Biochemist: The target is the toxin HigB-2 from Methanobrevibacter, possibly a single domain of it, and the design is a 67-residue minibinder.

Target: MLKYRFECSNKFKNEFNKLVKKCPSLKDDFDLLKEAMAVDLNYNKQKFPQSKYEQIAGLGKNVTLPAFIVKKFRCKAIKKGNRSGFRFTFVFHREELLIYFVEAYFKSKKEMEDKNRIIELFK

Starting binder: QEISEEELEKRTKAAFKYFKKEFKKLKKEGKINEEVAALFSSRSKYYFLQTNDDPLEAAKRFLVVLQ

Predicted starting complex, target first:
């Protein structure tokens, strides 16, 4: 059983805090996501299942760590099941047991994730 | 396949009922790894089914992780 570390950028923290103001259950729901990620990684031998965590393509050859987006996320305050509309991107550093959150947004405000932010942080 | 929040909630409640029953049974049989179990919040066992369209299968997978 491996214990994973969770960290985030300052930009993620600011985005997340703005979203929490609009959706009061988000903090607790996000903490449950982190527990679910730990279960998924331990069950799948340190691999994120593609059915739940979509891998982000088009990051170029200089980004060697895999990046993912969560699109299936349950927020109790929104009442839309696991299709709440929240999007979280993260990078997985398998050898460091590290999950690093990069961006948080709501789908109605933004069509797709910021790949450039990932590239600049992890090139 | 899209499922409504009402249906997902119904499935999640059923999965949690199944989880509680099986966890209690496994614990009585000495099959629960207590060090692993302590790493997860007891009050939010229900909610680590996050991101799942099939909460019962998620509950079964979690029971595997806890043994």
């Amino acid at each position: 059983m491996l214990k994973y570390r969770f960290e985030c950028s300052n930009k993620f923290k600011n985005e997340f805090n703005k979203l929490v103001k609009k959706c009061p259950s988000l903090k607790d729901d996000f903490d449950l996501l982190k527990e679910a990620m730990a279960v998924d990684l331990n069950y799948n031998k340190q691999k994120f299942p593609q059915s739940k965590y979509e891998q982000i393509a088009g990051l170029g050859k200089n980004v060697t760590l895999p990046a993912f987006i969560v699109k299936k996320f349950r927020c109790k305050a929104i009442k839309k099941g696991n299709r709440s509309g929240f999007r979280f991107t993260f990078v997985f550093h398998r050898e460091e047991l590290l999950i690093y959150f990069v961006e948080a947004y709501f789908k109605s405000k933004k069509e797709m994730e910021d790949k450039n932010r990932i590239i600049e942080l992890f090139k | 396949q899209e499922i409504s929040e009402e249906e997902l909630e119904k499935r999640t409640k059923a999965a949690f009922k199944y989880f509680k029953k099986e966890f209690k049974k496994l614990k009585k049989e000495g099959k629960i790894n207590e060090e692993v179990a302590a790493l997860f919040s007891s009050r939010s066992k229900y909610y680590f089914l996050q991101t799942n369209d099939d909460p019962l299968e998620a509950a079964k997978r979690f029971l595997v992780v806890l043994q």

Where is the site?

Structural biologist: It covers a helical stretch of the target, including L32, E35, A36, V39, D40 and Y43, and loop residues such as M1, K52, K72, R74, N82 and R83. Every structure and binding effect here is computed, not measured.

Biochemist: True or false: relative to the starting binder, D to Q at position 53 would favor binding.

Structural biologist: False; it is predicted to disfavor binding. D53 forms salt bridges with target K72 and R83 and a hydrogen bond with N82. Q53 instead hydrogen-bonds to target S51, and the binder shifts. Losing a negative charge beside basic residues probably accounts for the cost.

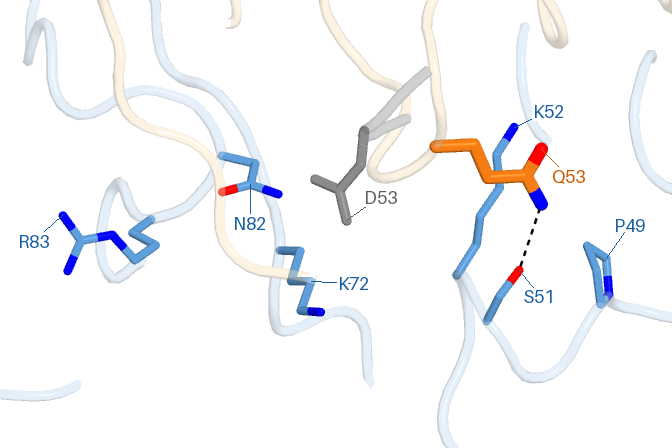
D to Q at position 53 near target K72, N82, R83 and S51, with the old side chain gray, the new one orange and target residues blue. Throughout, dashed lines are the polar contacts of just the one model drawn; the text goes by what most predictions agree on, which may be fewer bonds.

Biochemist: Is T to Q at position 12 enhancing, neutral or detrimental?

Structural biologist: Detrimental to predicted affinity. T12, in the first helix, has no stable contact, and Q12 only grazes target R74. Binder Y47 and F48 lose their packing on target L32 and A36, which may outweigh the contacts gained elsewhere.

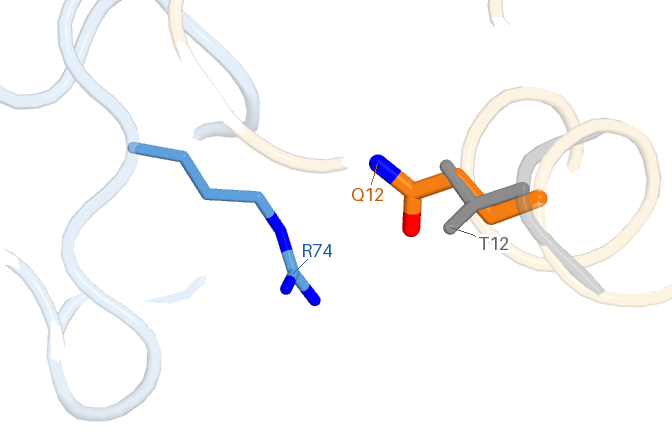
T to Q at position 12, with target R74.

Biochemist: Is the mutant with F to L at position 40 an upgrade or a downgrade?

Structural biologist: A large predicted downgrade. From its loop, F40 rests against target M1, E35 and V39, whereas L40 just brushes M1. Leucine seems too small to cover the same surface as the ring.

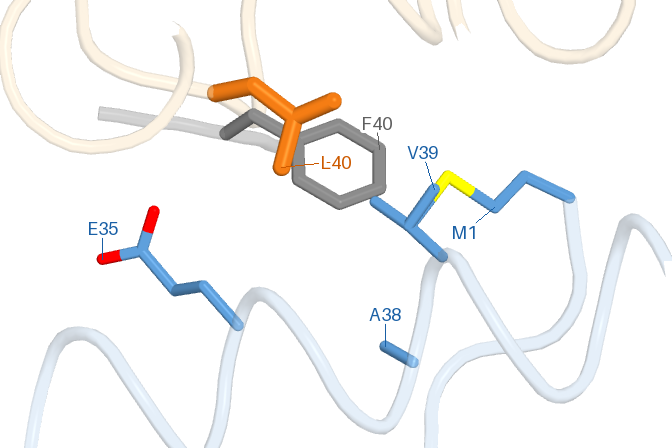
F to L at position 40, with target M1, E35, A38 and V39.

Biochemist: Is binding worse or better with E to R at position 5?

Structural biologist: Neither; predicted binding is about the same. E5, in the first helix, lies against target K80, and R5 against both K79 and K80. Charge appears to matter little here, and the starting binder remains the running best.

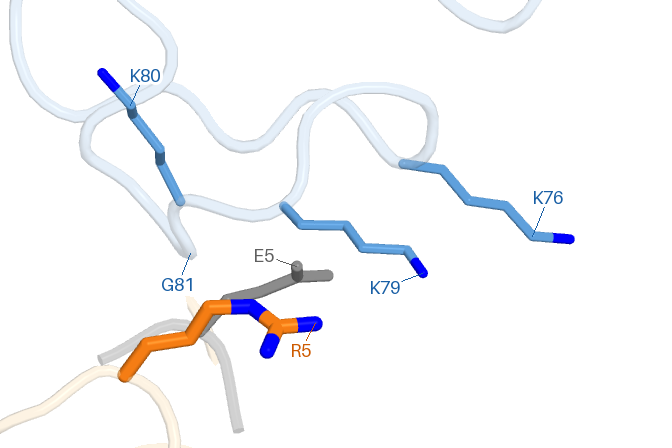
E to R at position 5, with target K79 and K80.

Biochemist: True or false: V to L at position 36 would favor binding.

Structural biologist: True in the predictions, and this mutant becomes the running best. Both side chains reach target M1 from the second helix, but the binder resettles. Its L39, F40 and Y46 gain contacts with target K3, A38 and K76, while Y47 and F48 leave L32 and A36. The longer hydrophobic side chain may allow a better overall fit.

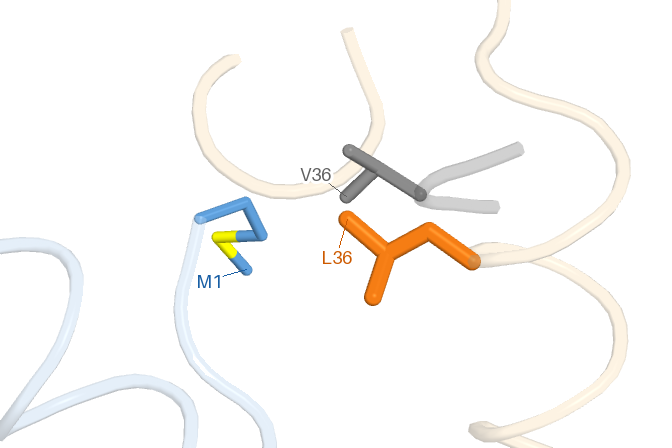
V to L at position 36, with target M1.

Biochemist: With L36 in place, how would you classify V to G at position 64?

Structural biologist: Strongly detrimental, as modelled. V64, in the fourth helix, sits against target Y43. Glycine loses that contact and the binder moves. It offers the ring no side chain and may also loosen the helix.

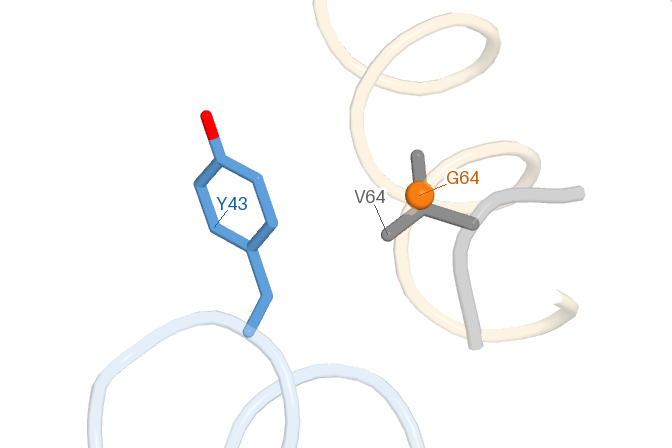
V to G at position 64, with target Y43.

Biochemist: Upgrade or downgrade for Y to F at position 46?

Structural biologist: A steep downgrade in predicted binding. Y46, in the third helix, contacts target K76, while F46 meets L32 in a shifted arrangement that loses several other contacts. Only a hydroxyl is removed, so that polar tip may help position the ring.

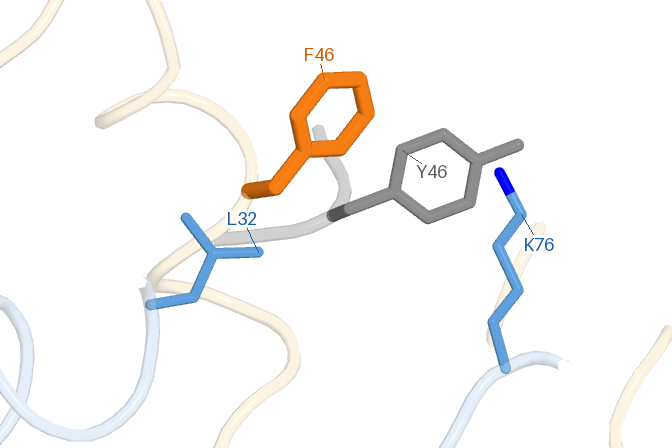
Y to F at position 46, with target L32 and K76.

Biochemist: Worse or better with Y to W at position 47?

Structural biologist: Much worse, by prediction. Y47, also in the third helix, covers target E35 and A36, and tryptophan adds V39. However, binder N52 loses its hydrogen bonds to target N82 and the K72 backbone. The larger ring may gain surface at the expense of those bonds.

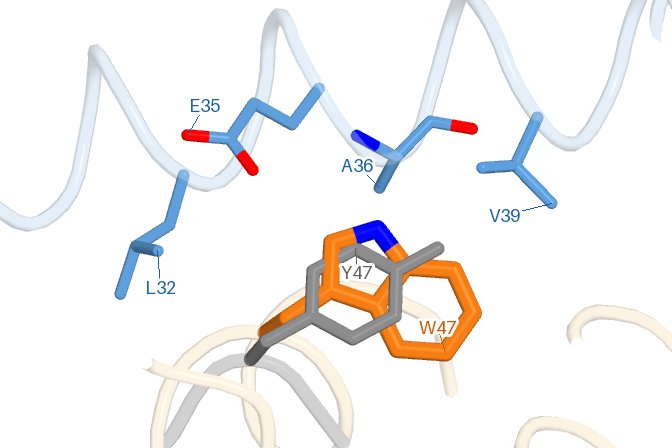
Y to W at position 47, with target E35, A36 and V39.

Biochemist: True or false: R to F at position 61 would favor binding.

Structural biologist: False; it is expected to disfavor binding heavily. Both residues lean on target Y43 from the fourth helix, but the binder shifts and trades one set of contacts for another. Those trades don't readily explain so large a drop.

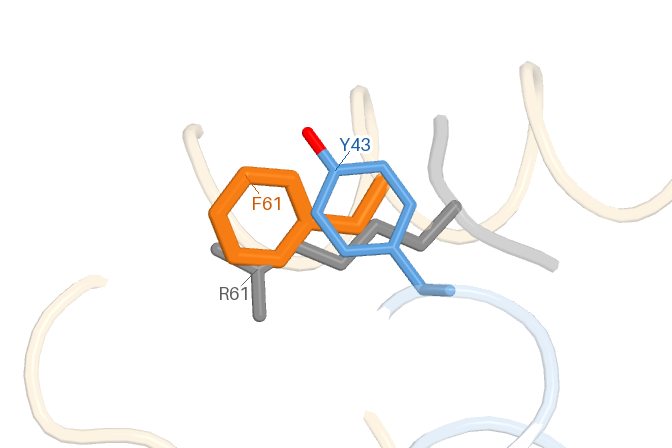
R to F at position 61, with target Y43.

Biochemist: How would you classify L to I at position 49?

Structural biologist: Very detrimental to predicted affinity. L49, in the third helix, presses against target R74, and I49 has no lasting contact. The binder moves, and its T51 and N52 lose hydrogen bonds. Branching next to the backbone probably gives the wrong shape.

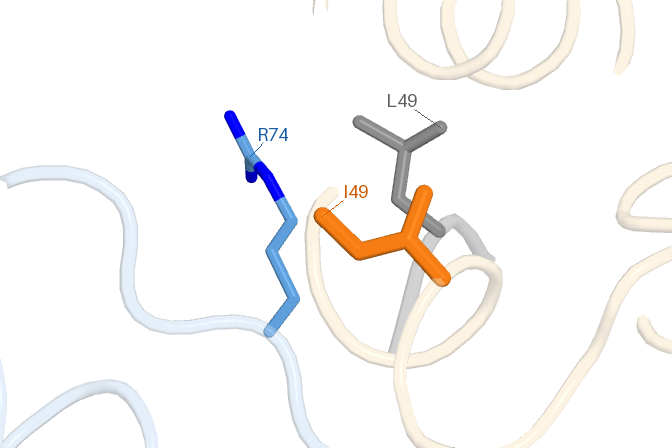
L to I at position 49, with target R74.

Biochemist: Is Y to V at position 47 an upgrade or a downgrade?

Structural biologist: A major downgrade, as computed. Valine keeps the contact with target E35 but loses A36, and binder N52 again gives up both hydrogen bonds. Since a larger residue also fares poorly, the position seems to need a particular fit.

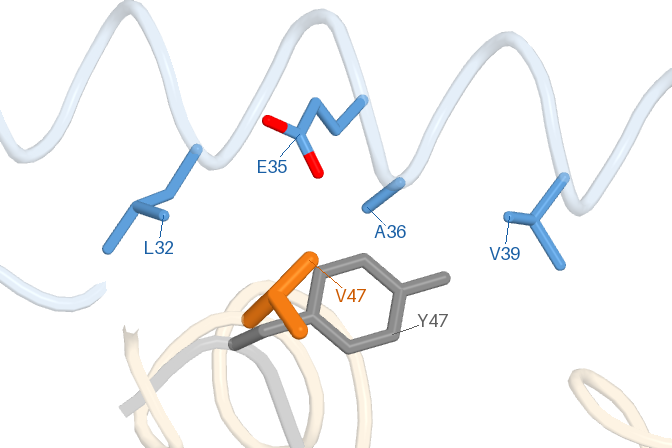
Y to V at position 47, with target E35 and A36.

Biochemist: And is binding worse or better with Y to A at position 47?

Structural biologist: Predicted to be far worse. No reliable bound arrangement emerges, so there are no new contacts to read. A methyl group presumably cannot replace the ring over target E35 and A36.

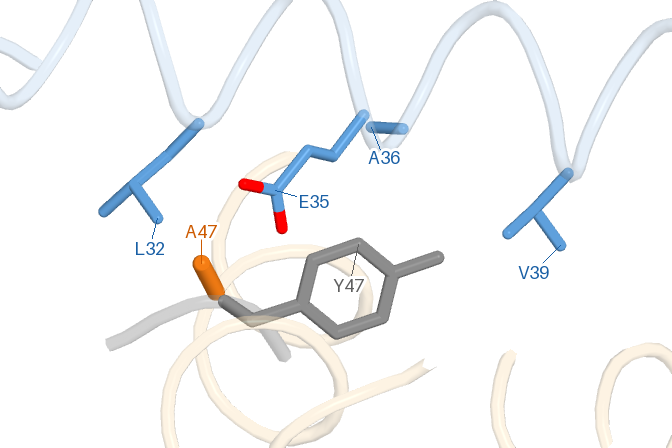
Y to A at position 47, with target E35 and A36.

Biochemist: True or false: S to G at position 42 would favor binding.

Structural biologist: False; predicted binding falls sharply. S42, in the third helix, hydrogen-bonds to target E35 through both backbone and side chain. Glycine keeps neither bond and the binder shifts, suggesting that this serine helps hold it in place.

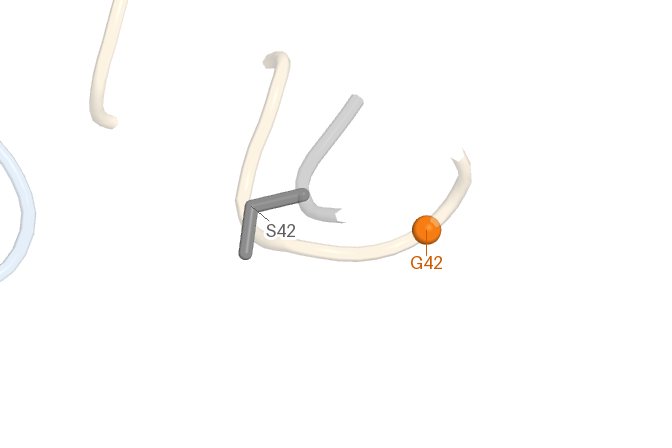
S to G at position 42, with the old binder overlaid on the new pose and no target residue near enough to draw.

Biochemist: Enhancing, neutral or detrimental for V to E at position 65?

Structural biologist: Severely detrimental in the predictions. V65, in the fourth helix, nestles among target M1, V39, N42 and Y43, and the mutant yields no trustworthy complex. Burying a charge in that largely nonpolar patch is probably too costly.

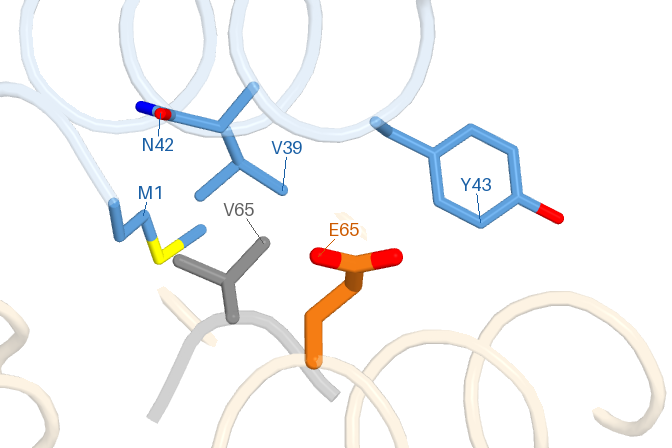
V to E at position 65, with target M1, V39, N42 and Y43.

Biochemist: Upgrade or downgrade for L to M at position 49?

Structural biologist: A large predicted downgrade. M49 still touches target R74 and adds a backbone hydrogen bond with N82, but the binder shifts, losing target K3, A38 and K76 while gaining contacts elsewhere. Taken with isoleucine, this suggests that leucine's shape matters beyond its hydrophobicity.

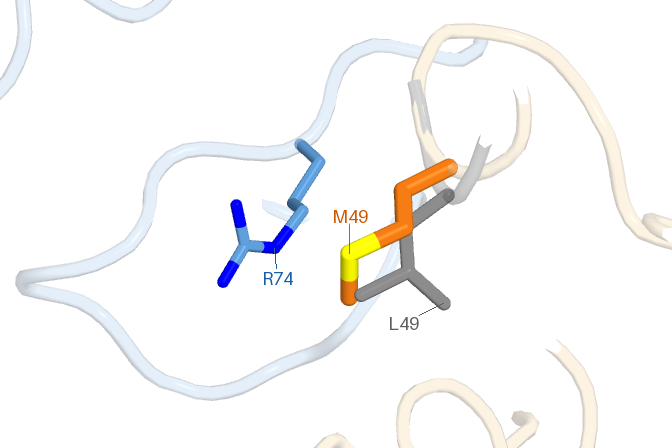
L to M at position 49, with target R74.

Biochemist: Is binding worse or better with R to Q at position 61?

Structural biologist: Better, as predicted, so Q61 joins L36 in the running best. Glutamine still lies against target Y43. The binder shifts, bringing its R43 and Y47 onto target L32 and its S44 into a hydrogen bond with E35, while releasing target K3, A38 and K76. Phenylalanine brings the same gains, so they cannot be the whole explanation. An uncharged polar side chain may simply suit this spot.

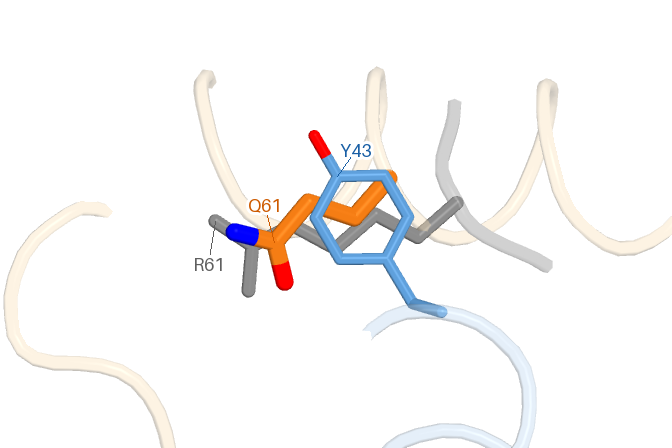
R to Q at position 61, with target Y43.

Biochemist: True or false: relative to that running best, Q to E at position 61 would favor binding.

Structural biologist: False; it is predicted to weaken binding. E61 keeps the contact with target Y43 but puts a negative charge near target D40. The two side chains are almost the same shape, so repulsion is the likely cause.

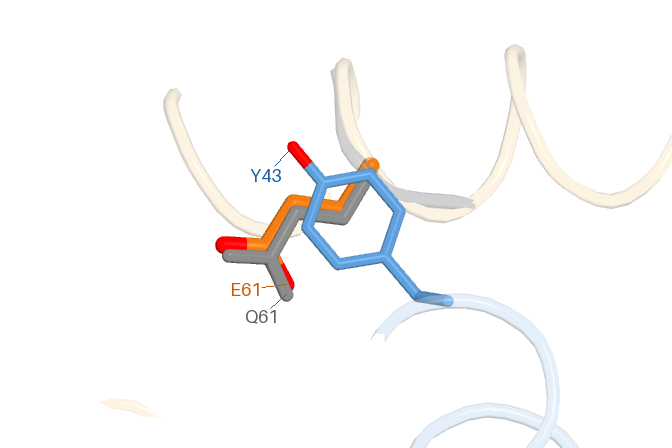
Q to E at position 61, with target Y43.

Biochemist: Which design is best overall?

Structural biologist: The one with two substitutions, V to L at position 36 and R to Q at position 61. Its interface is confidently modelled, and its predicted binding is far better than the starting binder's.

Final binder: QEISEEELEKRTKAAFKYFKKEFKKLKKEGKINEELAALFSSRSKYYFLQTNDDPLEAAKQFLVVLQ

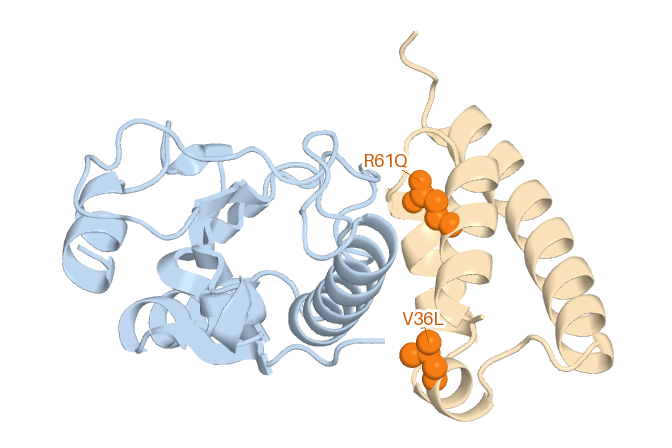
The final complex, with the target pale blue, the binder pale orange and the substituted side chains as orange spheres.

Biochemist: What does this target want from a binder?

Structural biologist: The predictions favor well-fitted hydrophobic side chains: L36 on target M1, F40 across target M1, E35 and V39, and V64 and V65 against target Y43. They favor tyrosine at binder position 47, which ends up against target L32, L33, A36 and R74. Binder S42, Y46 and L49 are worth keeping too, although they are not among the final design's main contacts.

Among polar positions, they favor an acid at 53, facing target K72, and a neutral amide at 61. They disfavor negative charge at 61 or 65, shrinking 40, 42, 47 or 64, and enlarging 47. Even conservative substitutions call for care, since they can move the whole binder.